Our target was a DUF4258 domain-containing protein from unclassified Candidatus Micrarchaeota.

Target sequence: MEYPFPKWLGKPVLFSRHASEEALNDNIPAAKILETLEEGVETKEKRRKGVLELVKGFKDEVLKVVVADRGDCWLVVTVIRFKR

Starting minibinder: NKIKKALERIRRILEALFKGLKKKRKSKEFLQEIKEILRELKKLLKEVKKKGNSEEEEELIYELMQMILQAELMIYRVEKRLKKEKKKQ

Here is the predicted structure of the unmutated complex.
């Protein structure tokens, strides 16, 4: 189903089941996740083909977003929150 | 089931709103409609979680979580658009 997914780098952003649970259970706004993708700094550490890791600082925390290229979309695999 | 029918209706509304966003319709009205949909999706998620843990209900929970997050992304993008339009004046 294609419905109104905001795009990043030309493809829709979707969330894995794990990332969805992390975001909603921990009250991480999807806005912060997208902001991290759009404005964050890509880590230089090479992990896996097609997997990116972006990091952005906020007032009270740093957010790390791991995203995988699925061809048709960018799939957010996990979101990691570092308080302080 | 009532929740599945509500979800299908909400999907159609979100698809229509997305098409309107592409055609530069009034962003303030879109924002209000998306926020109402977000509120309804959260209510439906609570209802499904109360019913139990069948495989069908777990898939419905995942669909609802995805739609909630997508509505939040749409709100973010519309709010950024409204901010940019103000600054251009």

Every structure and outcome here was predicted by computation, and none was measured.

The first trial was p.Arg11Gln/p.Leu73Asn/p.Tyr76Gln, which was predicted to bind far less favorably than the baseline, our starting design. The binder's Arg11 had touched target Met1, while Leu73 and Tyr76, on its third helix, had covered a hydrophobic patch including target Phe15, Ala30 and Leu34. The variant could not be placed reliably, but polar amides probably suited that patch poorly.

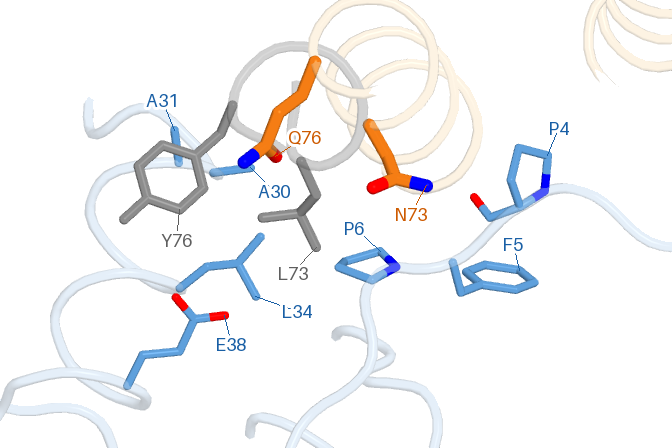
Here are p.Leu73Asn/p.Tyr76Gln, old side chains gray and new ones orange, with target residues including Pro6, Ala30 and Leu34 in blue. In every panel, a dashed line is a polar contact in that particular model; the text goes by what most predictions agree on, which may be fewer bonds.

Next came p.Leu14Met/p.Glu15Pro/p.Leu69Tyr/p.Leu73Met, whose predicted effect on binding was strongly unfavorable. The binder shifted, and its Tyr69 kept target Phe15 and Ala30 but lost leucine's contacts with Ser20 and Leu24. The ring may have been too bulky, and proline may have distorted the first helix.

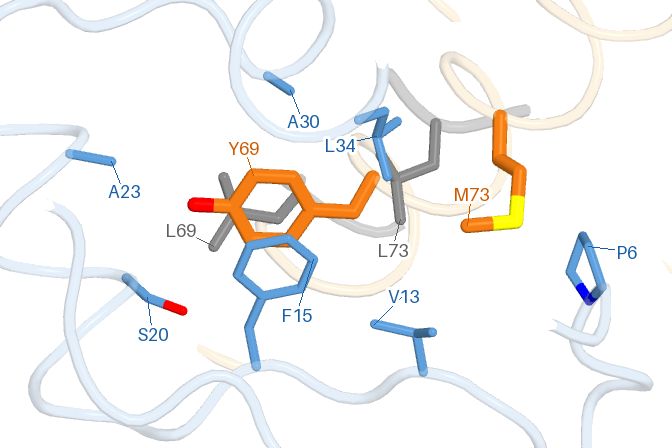
This shows p.Leu69Tyr/p.Leu73Met with target Phe15, Ser20, Ala30 and Leu34.

For p.Leu14Ile/p.Leu73Met/p.Tyr76Phe/p.Arg77Gln, estimated affinity was far below the baseline's. The binder's Met73 and Phe76 still covered the hydrophobic patch, but Gln77 gave up arginine's salt bridge to target Glu38 and its hydrogen bond to the Lys7 backbone. I suspected the missing charge.

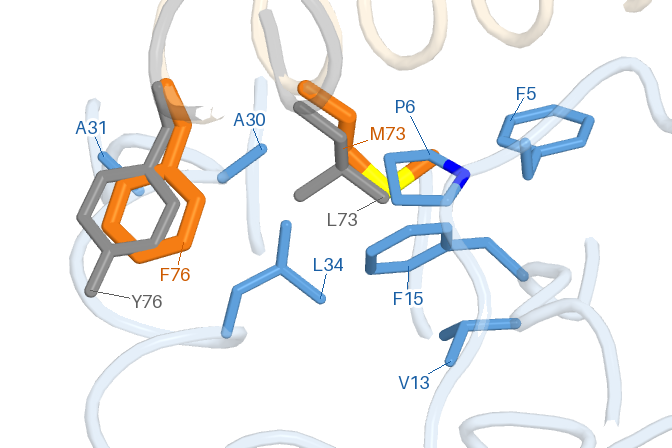
We see p.Leu73Met/p.Tyr76Phe beside target Phe15, Ala31 and Leu34.

With p.Tyr62Gln/p.Gln70Met/p.Arg77Lys, the binder was predicted to hold the target much less firmly. Its Tyr62 and Gln70 had hydrogen-bonded to the target backbone at Phe15 and Val13, respectively. Methionine cannot replace glutamine's amide, a plausible cost, though no trustworthy arrangement of the complex emerged to check.

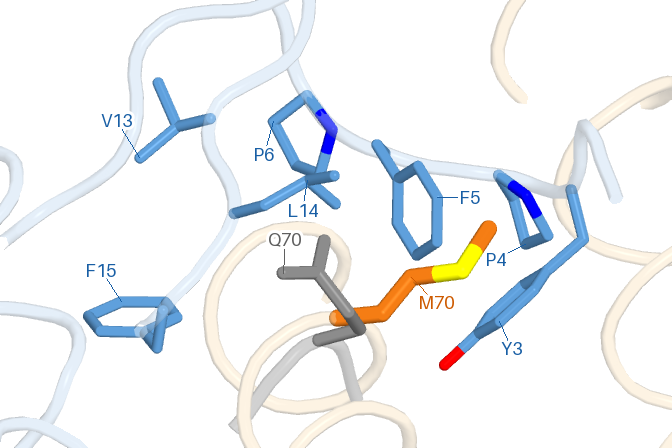
Laid onto the earlier design's pose, p.Gln70Met appears with target Tyr3, Phe5 and Val13.

I judged p.Lys22Val/p.Lys43Arg/p.Ile68Phe/p.Leu73Met a winner for predicted binding. The binder's Met73 kept leucine's partners and added target Val13, while Phe68, like isoleucine, lay against target Leu24. Binder positions 22 and 43 made no lasting contact, but Lys42 and Lys46, on its second helix, gained hydrogen bonds to target Asn27. Better packing and a wider interface may both have helped, though no edit was isolated. This became the baseline.

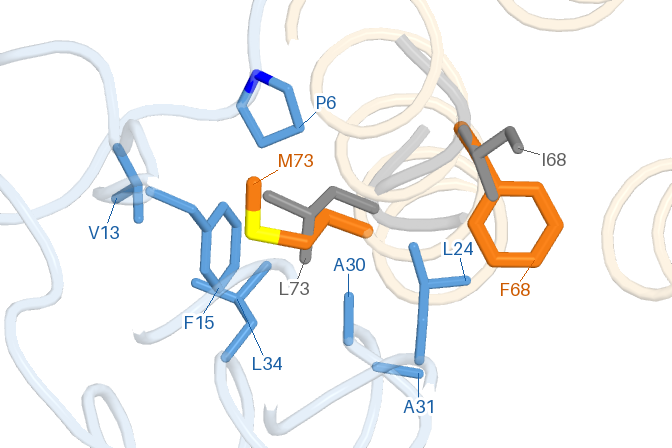
Here p.Ile68Phe/p.Leu73Met appear with target Val13, Phe15, Leu24 and Leu34.

Then p.Lys19Arg/p.Lys46Gln/p.Tyr62Phe/p.Met65Leu: computed binding held about steady, and the baseline stayed. The binder's Phe62 lost the hydrogen bond to target Phe15 but still rested on Ser16 and Arg17, suggesting the hydroxyl was dispensable. Its Gln46 and Leu65 preserved their predecessors' contacts.

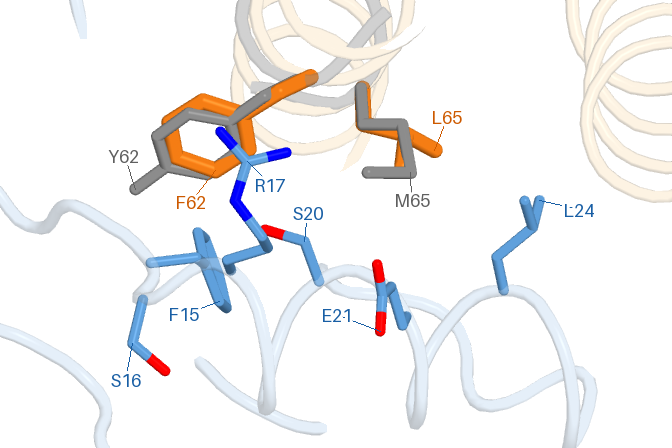
This view shows p.Tyr62Phe/p.Met65Leu with target Phe15, Arg17, Ser20 and Leu24.

The p.Glu59Tyr/p.Leu69Ile/p.Gln70Asn/p.Arg77Lys variant was modelled as binding far less favorably than the baseline. The binder's Tyr59 lost the salt bridge to target Arg17, and its Asn70 and Lys77 lost backbone hydrogen bonds to target Val13 and Lys7, while its Ile69 stayed packed. Asparagine, a carbon shorter than glutamine, perhaps could not reach the backbone.

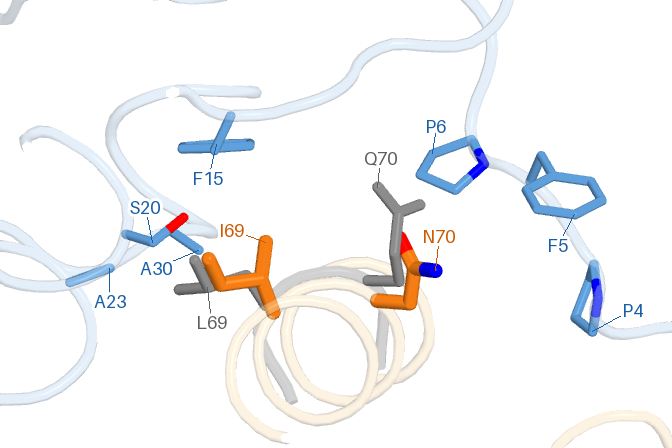
We see p.Leu69Ile/p.Gln70Asn with target Phe5, Phe15, Ala23 and Ala30.

For p.Ile34Tyr/p.Lys42Arg/p.Lys46Gln, all on the second helix, the predicted effect on binding was favorable. Where binder Lys42 had hydrogen-bonded to target Asn27, Arg42 engaged the target backbone at Ala23 and Ile28, a job suited to arginine's broad array of donors. The binder's Gln46 kept lysine's contacts, and Tyr34 stayed off the interface. I could not credit any single edit, and all three entered the new baseline.

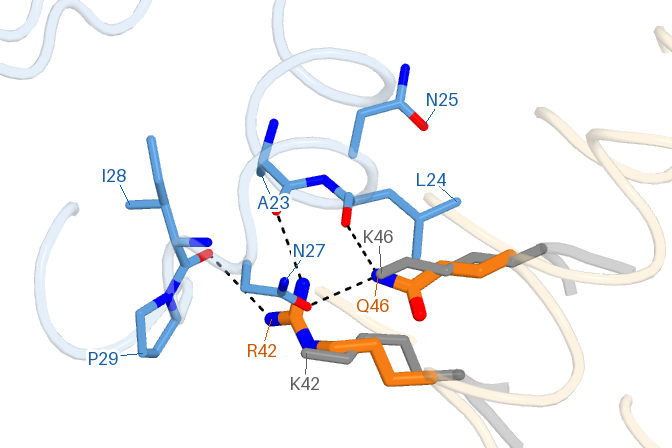
Here are p.Lys42Arg/p.Lys46Gln beside target Ala23, Leu24, Asn27 and Ile28.

The affinity of p.Gln46Met/p.Lys49Arg/p.Leu69Gly/p.Arg77Glu was estimated to be far lower than the new baseline's. The binder's Gly69 only grazed target Phe15 and Ala30, and its Glu77 faced target Glu38 with a like charge. Its Met46 and Arg49 also gave up polar links to target Asn27 and Glu21. Lost packing and repulsion probably both contributed.

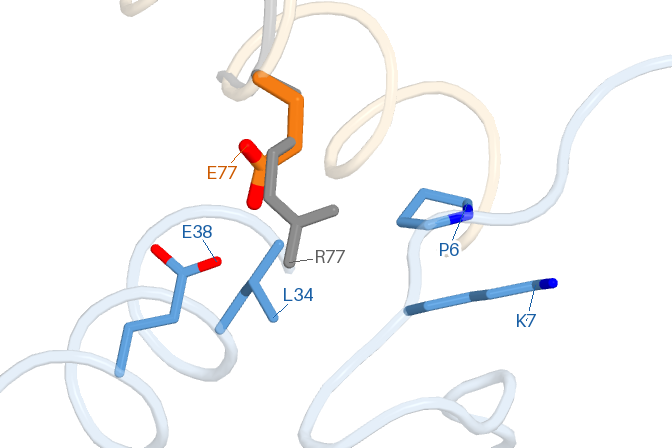
This shows p.Arg77Glu with target Pro6, Lys7, Leu34 and Glu38.

With p.Lys19Arg/p.Glu56Ala/p.Tyr62Phe/p.Lys83Ala, the modelled binder held on about as firmly, leaving the baseline unchanged. Its positions 56 and 83 had no stable target partners. Its Phe62 shed tyrosine's backbone hydrogen bonds but still covered target Ser16, Arg17 and Ser20, so again the ring seemed sufficient.

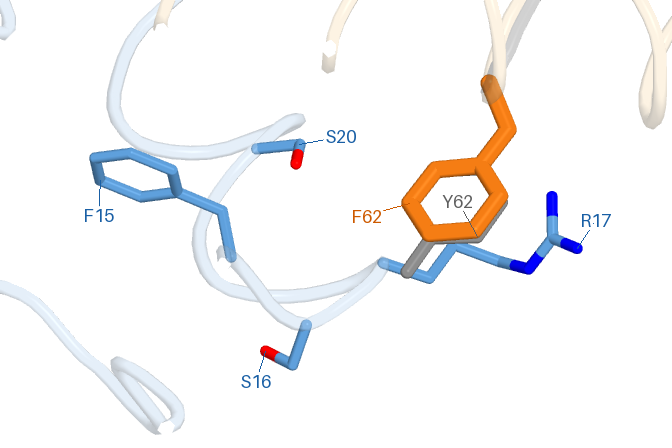
Here p.Tyr62Phe appears with target Phe15, Ser16, Arg17 and Ser20.

I counted p.Arg42His/p.Arg77Tyr/p.Lys80Arg a heavy loser for predicted binding. The binder's Tyr77 hydrogen-bonded to target Glu38 in place of a salt bridge, and its Arg80 kept target Glu38 but lost Glu39. Its His42 switched backbone partners to target Leu24. Weaker charge pairing with the acidic patch was one plausible cause.

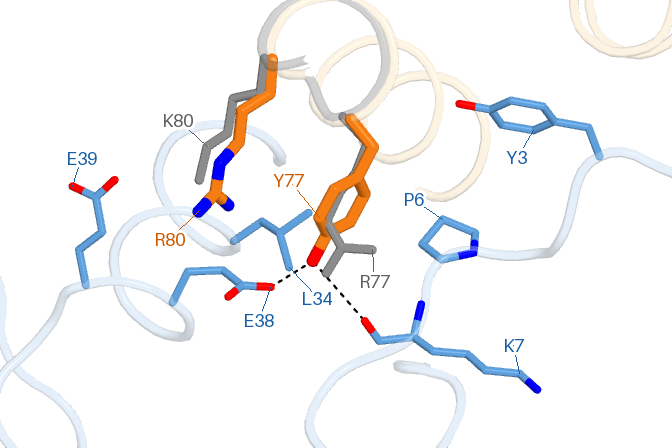
We see p.Arg77Tyr/p.Lys80Arg beside target Lys7, Glu38 and Glu39.

On to p.Leu45Val/p.Glu59Met/p.Gln66Met/p.Gln70Met: computed binding deteriorated sharply against the baseline. The binder's Met66 and Met70 lay against target aromatic rings, without the glutamines' hydrogen bonds to the target backbone at Phe15 and Val13. Its Val45 scarcely reached target Leu24, and Met59 lost target Arg17. I inferred that hydrophobic contact alone served the target's exposed strand poorly.

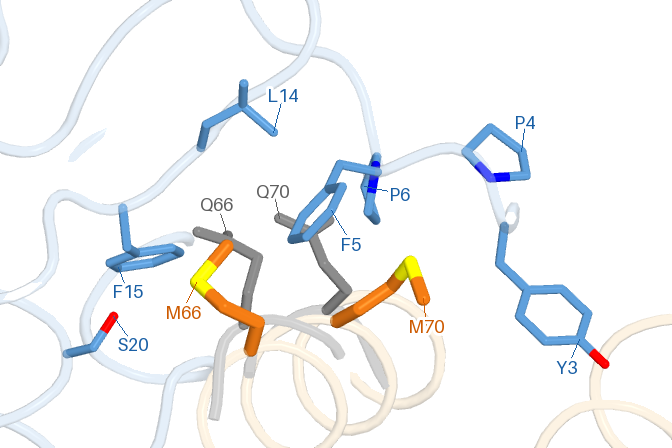
This view shows p.Gln66Met/p.Gln70Met with target Tyr3, Phe5 and Phe15.

The p.Gln46Ala/p.Glu72Ser/p.Tyr76Phe variant was predicted to bind less favorably than the baseline. The binder's Ser72 kept the backbone hydrogen bond to target Ala30, and its Phe76 retained tyrosine's packing. Its Ala46, however, lost target Leu24 and Asn27, which may have loosened the second helix's hold.

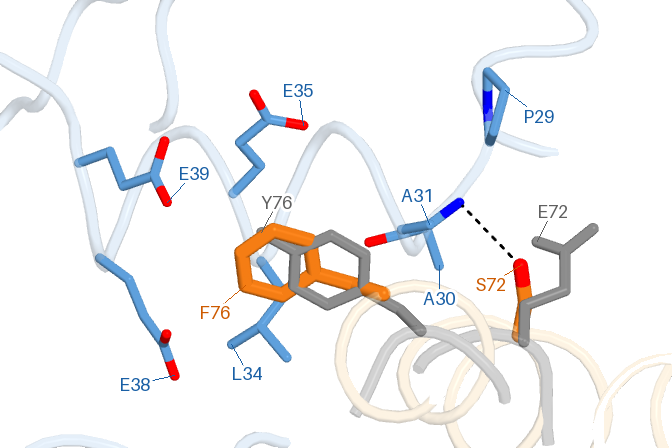
Here are p.Glu72Ser/p.Tyr76Phe with target Ala30, Ala31, Leu34 and Glu35.

For p.Glu15Tyr/p.Glu72Leu/p.Tyr76Leu, the expected effect on binding was strongly unfavorable. The binder's Tyr15 gained packing against target Tyr3, but Leu72 could not hydrogen-bond to target Ala30, and Leu76 lost target Glu35. The binder moved and its Arg42 lost its partners, so the cost may have spread beyond the edited sites.

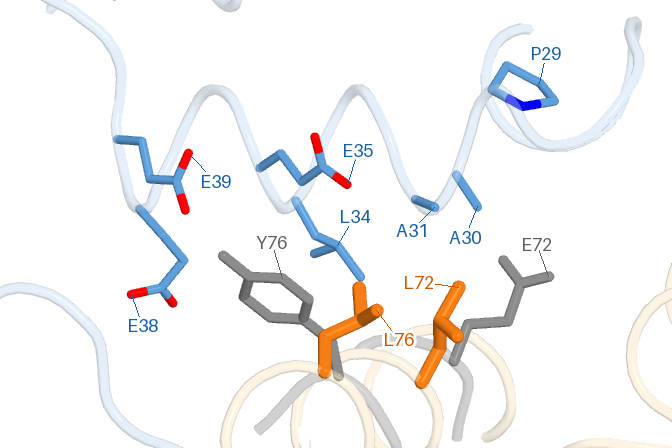
This shows p.Glu72Leu/p.Tyr76Leu beside target Ala30, Leu34 and Glu35.

The estimated affinity of p.Lys19Glu/p.Arg42Glu/p.Glu59Lys/p.Arg77Lys was close to that of the baseline, which stayed. The binder's Lys77 preserved arginine's links to target Lys7 and Glu38. Its Glu19 lost target Met1, Lys59 lost the salt bridge to target Arg17, and Glu42 traded backbone bonds for a hydrogen bond to target Asn27. Those charge reversals were apparently tolerable, at least together.

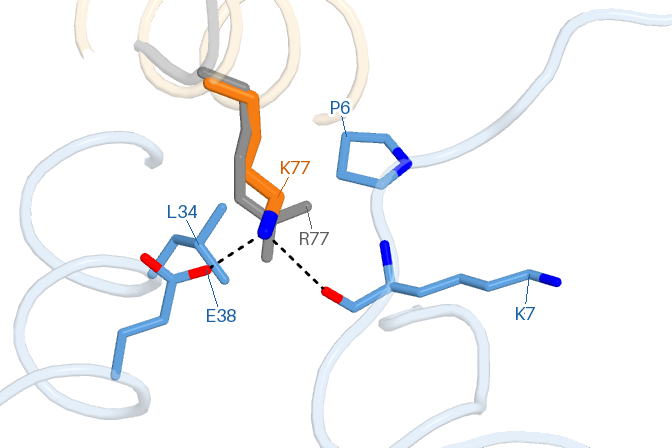
We see p.Arg77Lys with target Pro6, Lys7, Leu34 and Glu38.

With p.Leu69Asn/p.Tyr76Gln/p.Arg77Glu/p.Lys80Tyr, the binder was predicted to hold on less firmly. Its Asn69 and Gln76 covered less of the target, Tyr80 lost the salt bridges to target Glu38 and Glu39, and Glu77 brought negative charge near that patch. These changes all looked costly, though the contacts did not explain why the drop was not larger.

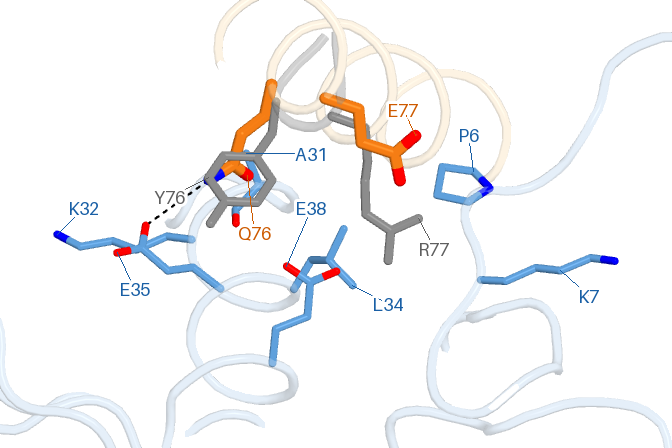
Here p.Tyr76Gln/p.Arg77Glu appear with target Ala31, Leu34 and Glu38.

I rated p.Ile10Val/p.Leu17Ile/p.Phe18Leu roughly neutral for predicted binding, and the baseline stood. On the binder's first helix, positions 10 and 17 stayed off the target, while Leu18 kept target Tyr3 but lost Phe5. The binder's Gln70 moved its backbone hydrogen bond from target Val13 to Tyr3, suggesting the exact partner could vary.

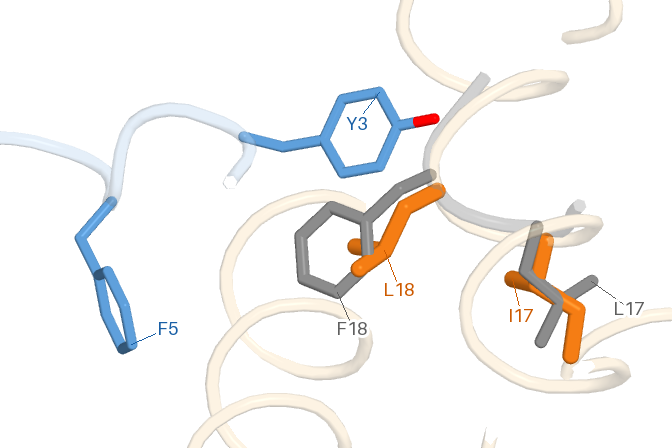
This shows p.Leu17Ile/p.Phe18Leu with target Tyr3 and Phe5.

So the best design came from the eighth trial and carried p.Lys22Val/p.Ile34Tyr/p.Lys42Arg/p.Lys43Arg/p.Lys46Gln/p.Ile68Phe/p.Leu73Met. It was predicted to bind far better than the start, with a confidently modelled interface.

Final sequence: NKIKKALERIRRILEALFKGLVKKRKSKEFLQEYKEILRELRRLLQEVKKKGNSEEEEELIYELMQMFLQAEMMIYRVEKRLKKEKKKQ

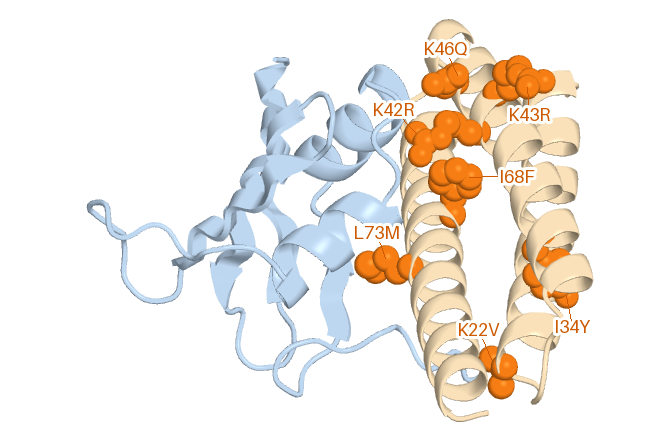
The whole final complex appears with the target pale blue, the binder pale orange, and side chains differing from the start as orange spheres.

What did this target want? Because edits came in groups, each preference was an inference. On the binder's third helix, which carried most of the interface, the predictions favored Leu69, Met73 and Tyr76 over the hydrophobic patch around target Phe15, Ala30 and Leu34, plus an aromatic ring at binder position 62. They favored binder Gln66, Gln70 and a hydrogen-bond acceptor at 72 to engage the target backbone, and positive charges at 77 and 80 facing target Glu38 and Glu39. On the binder's second helix, they favored polar side chains at 42 and 46 long enough to reach the target around Leu24 and Asn27.

Designs fared worse in the predictions when they replaced the binder's Leu69 or Tyr76, shortened its Gln70, swapped its backbone-binding glutamines for hydrophobic residues, or removed the positive charge at its position 77.